Nanobody variants against a DUF3223 domain-containing protein

The binder covers a largely helical surface of this Pseudomonadota protein, where alanines, a tyrosine and a leucine lie among acidic side chains, with loop and strand residues at the edges.

The target: MAKKVTVKSGTVYTTLGAAQAYFDALREGTAIEGKLSDPDRSDVLDIYHRYCQLDSWAGEVKDTVDVVAVWDNRQRGRGQYAQTKTFAVVSESGERSIFSIGKALAKIAV

The starting nanobody (VHH): QVQLQESGGGLVQAGGSLRLSCAASGNIDSFNIMGWYRQAPGKEREFVAAITRRGRAFYADSVKGRFTISRDNAKNTVYLQMNSLKPEDTAVYYCASIGGGYWGQGTQVTVSS

Folding the sequences together gives this model.
Amino acid sequence: MAKKVTVKSGTVYTTLGAAQAYFDALREGTAIEGKLSDPDRSDVLDIYHRYCQLDSWAGEVKDTVDVVAVWDNRQRGRGQYAQTKTFAVVSESGERSIFSIGKALAKIAV
Amino acid sequence: QVQLQESGGGLVQAGGSLRLSCAASGNIDSFNIMGWYRQAPGKEREFVAAITRRGRAFYADSVKGRFTISRDNAKNTVYLQMNSLKPEDTAVYYCASIGGGYWGQGTQVTVSS
Repeated sequence: MAKKVTVKSGTVYTTLGAAQAYFDALREGTAIEGKLSDPDRSDVLDIYHRYCQLDSWAGEVKDTVDVVAVWDNRQRGRGQYAQTKTFAVVSESGERSIFSIGKALAKIAV
Repeated sequence: QVQLQESGGGLVQAGGSLRLSCAASGNIDSFNIMGWYRQAPGKEREFVAAITRRGRAFYADSVKGRFTISRDNAKNTVYLQMNSLKPEDTAVYYCASIGGGYWGQGTQVTVSS
């Protein structure tokens, strides 16, 4: 039985893979430091908070207002750091939290 | 199982245009989001463009305004219109089923100055 993903805007992705494909394309098509627009912004913020709650993540940034695409400089692969594009949520105070949209979607799928 | 076949690559002068095609066969459900990546020698494969089944398009910053992705769902074919080509666009272009794990074999695009 395929797990589904429902997002705040009301879209239902009938498989996890469909959701991951959409948000991967969204991430890749968002300029570095570019902000998401609604409904994508609201959907990704909702996904982030649902993920943090289900995963019991103590580092959850609260009062998030924006999502931006950023380079993730974590250790992986070539050279000094593997640079991958990822989403970061941004709080009213400017605090940022990078998270894996793919892992978040996998966690909230039902 | 899905097979993806690219065509339309070639040699073109800077400022010129090319139109790439990607014909897909097999399991249609894997074609929800289709797209193009490219890889220049010595560089990582990078995202170029993607299009949903309903026609929403996404573009890398480096190609916005110059490239247009489209699809013909009846023909299971995705197109990439590449205008105002630059030498930096030189790469092997791969068609992909985004999230579906299927890739074409690639088509070479070479832009001479």

Nothing here has been tested at the bench: structures and outcomes are all model-based predictions. Numbering runs sequentially along each chain, without an antibody scheme. Every swap is in the binder, and each variant is compared with the incumbent, the best design so far.

1. In CDR3, I98 rests on target A21, which G99 only grazes. Does I98Y/G99D loosen the binder's hold? No, the predicted hold is about the same, and the starting design stays. Y98 still covers A21, while D99 merely brushes target G17, A18 and A21, apparently adding little.

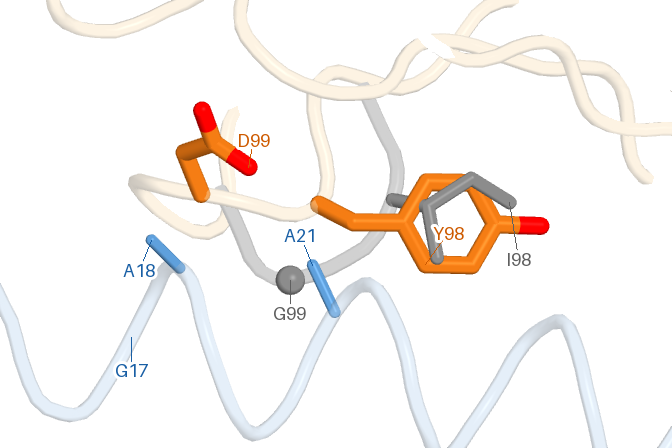
I98Y/G99D beside target G17, A18 and A21, with old side chains gray, new ones orange and target residues blue. Throughout, dashed lines are the polar contacts of just the one model drawn; a bond that most other predictions lack is treated as absent in the text.

2. I33 in CDR1 touches target A21 and Y22. In CDR2, F58 lies across target Y22, A25 and L26, and Y59 skims G29. Which way does I33T/F58S/Y59L move binding? Sharply downward, in the prediction, with no reliable placement of the binder. Small polar replacements at 33 and 58 probably remove nonpolar contact.

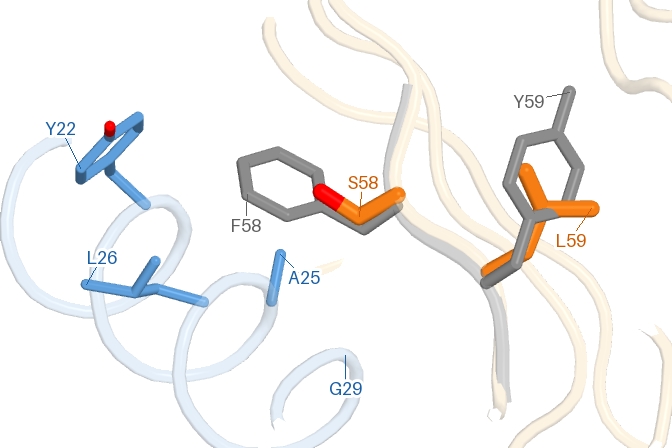
F58S/Y59L laid onto the incumbent's pose, near target Y22, A25, L26 and G29.

3. Binder R56, in CDR2, hydrogen-bonds to target Y22 and forms a salt bridge with D40. How would a version carrying I33T/R56K/F58I, which also alters the nonpolar contacts at 33 and 58, compare? Its predicted affinity is far lower, and its position uncertain. Lysine keeps the charge, so I33T and F58I seem likelier causes, though neither is isolated.

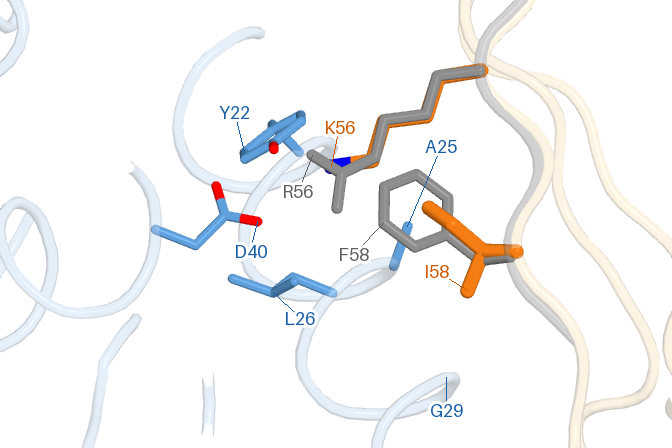
F58I/R56K on the incumbent's pose, near target Y22, A25, L26 and D40.

4. Does F58Q/Y59K/I98L, changing the residues over target Y22/A25/L26, G29 and A21 respectively, strengthen or weaken the complex? It is predicted to weaken it greatly, leaving no convincing arrangement. Polar glutamine may be a poor substitute for the F58 ring, although three swaps share the result.

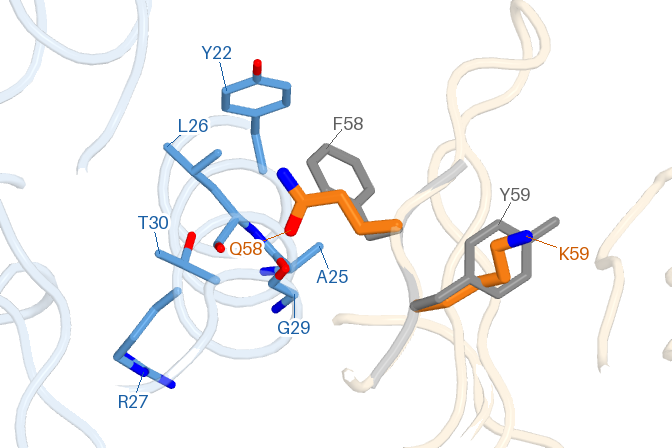
F58Q/Y59K on the incumbent's pose, near target Y22, A25, L26 and G29.

5. Binder A50 just reaches target A25, R56 engages Y22 and D40, and I98 touches A21. What is the effect of A50R/R56Y/I98F? Strongly negative, by computation, and the binder cannot be placed with confidence. Tyrosine cannot form the salt bridge, and arginine may crowd position 50.

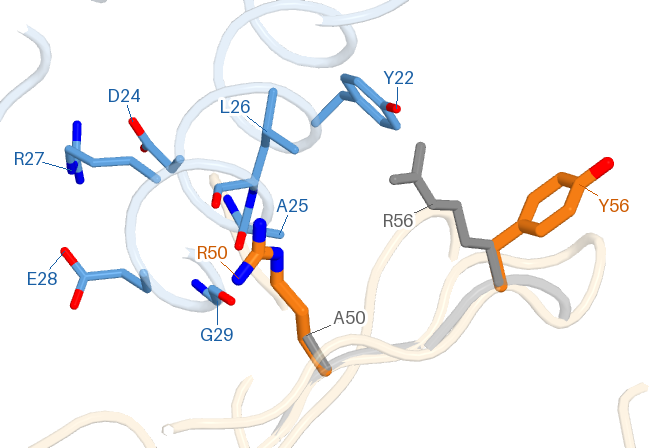
A50R/R56Y on the incumbent's pose, near target Y22, D24, A25 and E28.

6. Does I33V, at the contact with target A21 and Y22, reduce the hold? No, the predicted hold becomes firmer, and this variant is the new incumbent. V33 keeps A21 but gives up Y22. Fewer contacts do not explain a gain; perhaps the shorter nonpolar side chain fits more comfortably.

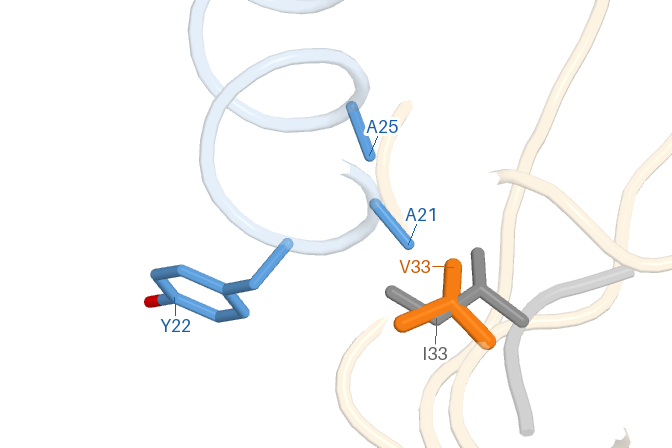
I33V beside target A21, Y22 and A25.

7. Binder R54, in CDR2, has no lasting contact with the target. In which direction does R54E shift binding? Predicted binding deteriorates severely, and no dependable complex emerges. Direct contacts cannot explain this, but the charge reversal may be unwelcome facing an acidic surface.

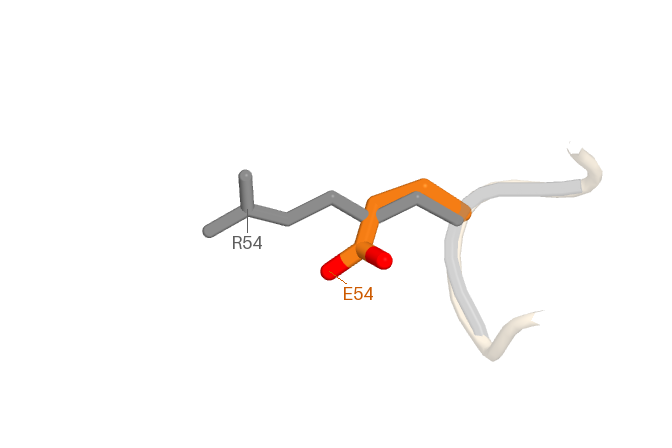
R54E on the incumbent's pose, with no target residue close enough to draw.

8. N32 in CDR1 grazes target A18, and I98 sits against A21. How would affinity compare with N32Y/I98F? It is predicted to be higher, and both swaps are carried forward. Y32 settles onto A18, while F98 spans target A21, D24 and A25. Small alanines plausibly let flat rings lie close to the helix, though either swap could supply the gain.

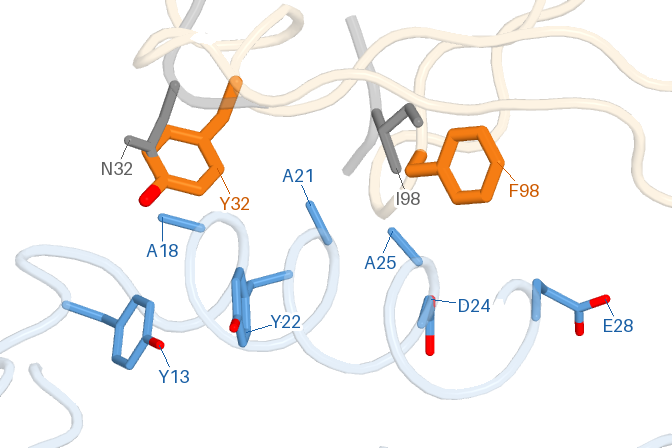
N32Y/I98F beside target A18, A21, D24 and A25.

9. With F98 covering target A21, D24 and A25, does F98Y strengthen or weaken the complex? It weakens the modelled complex, so phenylalanine stays. Y98 retains only A21. The added hydroxyl may shift the ring away from the other two residues.

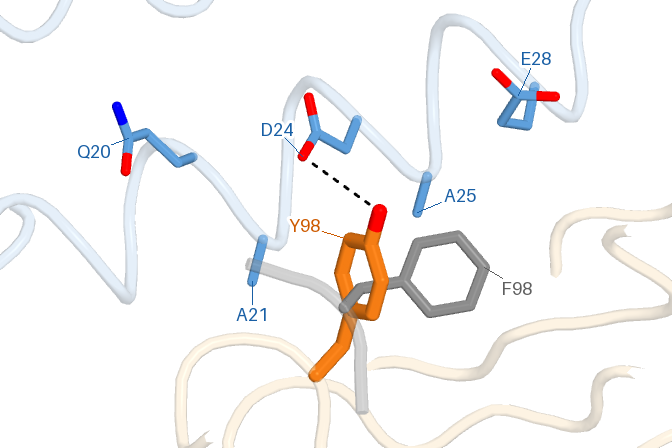
F98Y beside target A21, D24 and A25.

10. What does R56S do, at the position linked to target Y22 and D40? The predicted effect is strongly negative. S56 makes no persistent contact, losing both hydrogen bond and salt bridge. This single swap suggests that the site needs reach, positive charge or both.

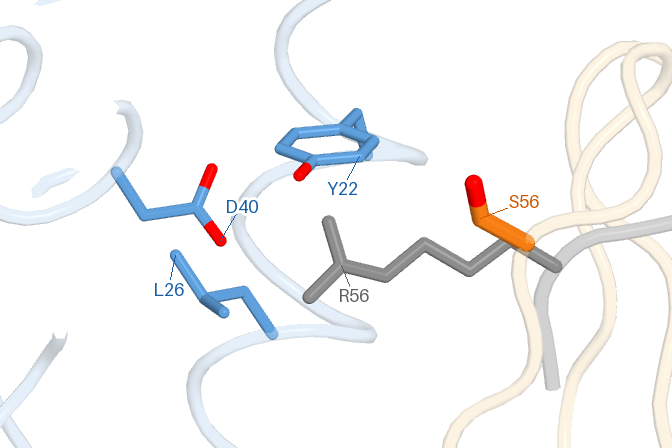
R56S beside target Y22, L26 and D40.

11. R56 holds target Y22 and D40, F58 covers Y22, A25 and L26, and G99 skims A21 and D24. Does R56P/F58W/G99F lessen the grip? Yes, drastically in the prediction, with no trustworthy binding position. Losing the salt bridge could be enough, so the two larger rings cannot be judged separately.

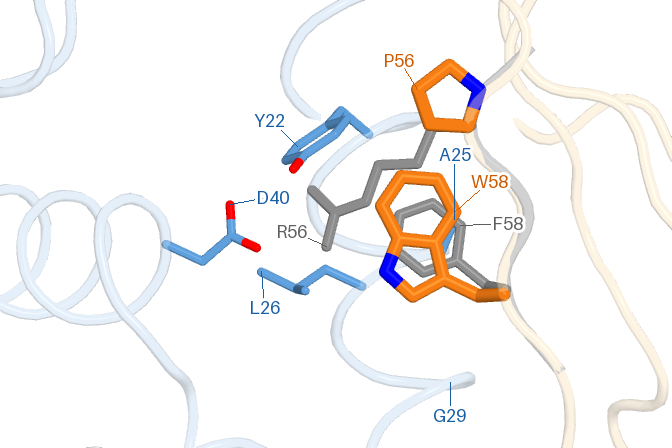
R56P/F58W on the incumbent's pose, near target Y22, A25, L26 and D40.

12. T52 in CDR2 leans on target Y22, while F98 and G99 face the stretch from A21 to A25. Which way does binding go with T52Y/F98Y/G99I? Steeply down, as computed, and the docking is unresolved. F98Y is already unfavorable alone, and replacing glycine may also restrict the loop.

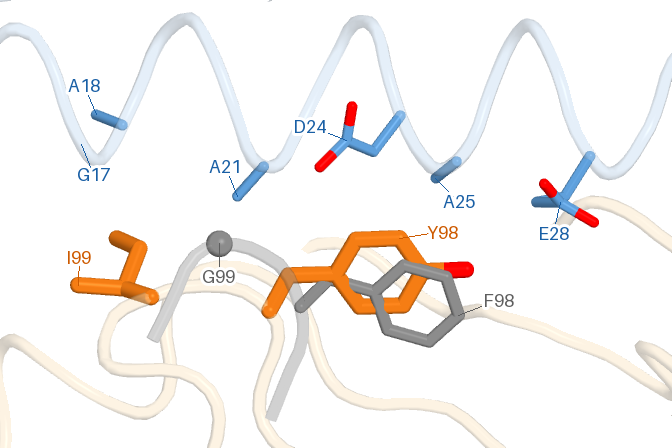
F98Y/G99I on the incumbent's pose, near target A21, D24 and A25.

13. F31 in CDR1 makes no regular target contact, T52 touches Y22, and R56 binds Y22 and D40. How would an F31I/T52W/R56K version compare? Its predicted affinity is higher, and it becomes the incumbent. I31 remains uninvolved and W52 lies against Y22. K56 keeps the hydrogen bond and salt bridge and also presses against Y22. Fuller coverage of that tyrosine may help, but no swap earns individual credit.

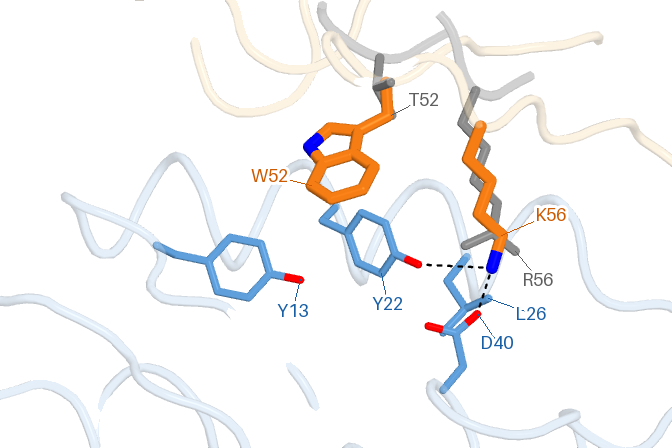
T52W/R56K beside target Y13, Y22, L26 and D40.

14. Y32 covers target A18, V33 meets A21, and F98 now spans A21 and A25. Does Y32W/V33L/F98N strengthen or weaken the complex? The modelled complex is much weaker. W32 and L33 keep the same partners, but N98 only brushes target G17 and A21. Binder W52 gains target Y13, and binder K64 a hydrogen bond to the G29 backbone. These apparently cannot offset the lost ring or possible crowding at 32 and 33.

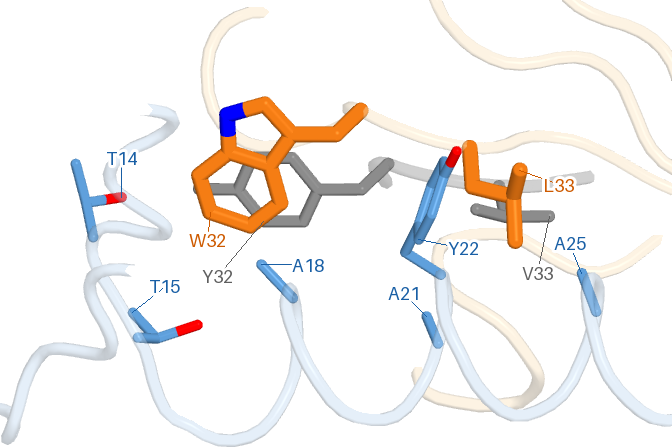
Y32W/V33L beside target A18, A21 and Y22.

15. Y32 rests on target A18, and A50 lightly touches A25. What is the effect of Y32H/A50L? Strongly negative, in the prediction, with no settled orientation for the binder. Histidine may cover A18 less well, or leucine may be too bulky at 50.

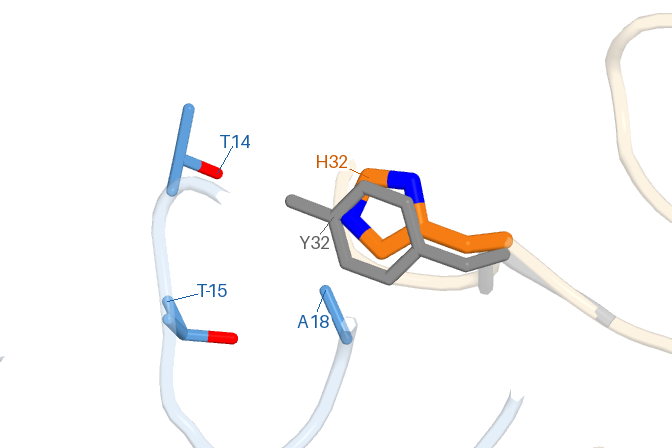
Y32H on the incumbent's pose, near target T14, T15 and A18.

16. W52 and K56 flank target Y22, K56 also pairs with D40, and F98 covers A21 and A25. Does W52T/K56R/F98I reduce the hold? No, the predicted hold is essentially unchanged, and the incumbent stays. T52 still meets Y22, R56 keeps both polar links, and I98 touches target D24 and A25. These three starting residues seem to be workable alternatives when restored together.

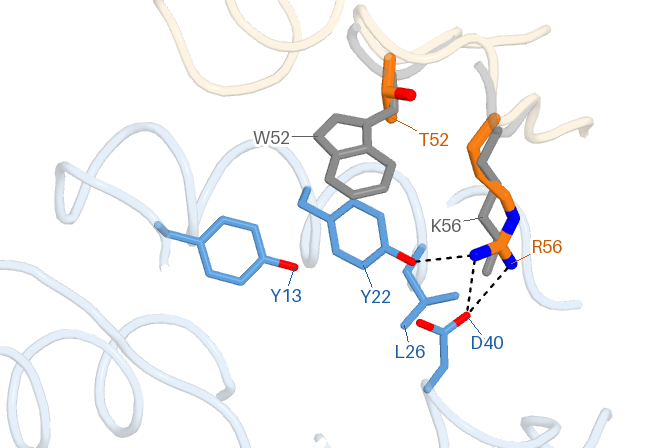
W52T/K56R beside target Y13, Y22, L26 and D40.

The best design overall is variant 13, carrying F31I/N32Y/I33V/T52W/R56K/I98F. Its interface is confidently modelled, and it is predicted to bind far better than the start.

Its sequence: QVQLQESGGGLVQAGGSLRLSCAASGNIDSIYVMGWYRQAPGKEREFVAAIWRRGKAFYADSVKGRFTISRDNAKNTVYLQMNSLKPEDTAVYYCASFGGGYWGQGTQVTVSS

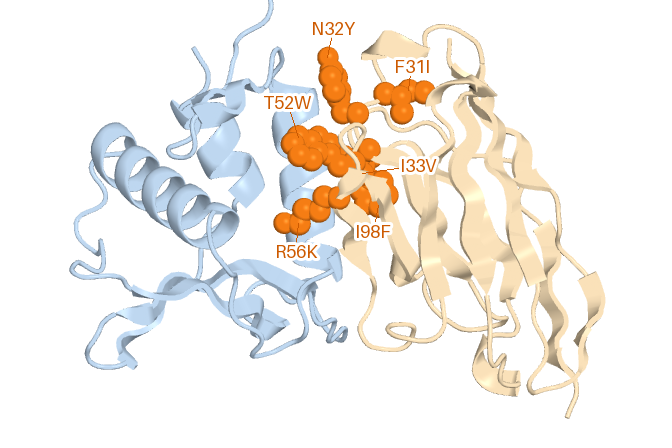
The whole final complex, target pale blue and binder pale orange, with side chains that differ from the start as orange spheres.

What does this target want from a binder? The predictions favor a long, positive side chain at binder position 56, lysine or arginine, reaching target Y22 and D40. They also favor nonpolar cover along the helix: tyrosine at 32 over A18, compact valine at 33 over A21, and phenylalanine at 98 over A21 and A25, with isoleucine workable there. Tryptophan or threonine serves at 52 against Y22. F58, across Y22, A25 and L26, is worth keeping, since every variant replacing it fares far worse, though always alongside other swaps. At the edge, framework F47 meets target E28 and G29, and framework D61 meets A31; neither is varied.

The predictions argue against serine at 56, glutamate at 54, and tyrosine in place of phenylalanine at 98. More tentatively, because the evidence comes from combined swaps, they disfavor threonine at 33 and bulky residues at 50 or 99.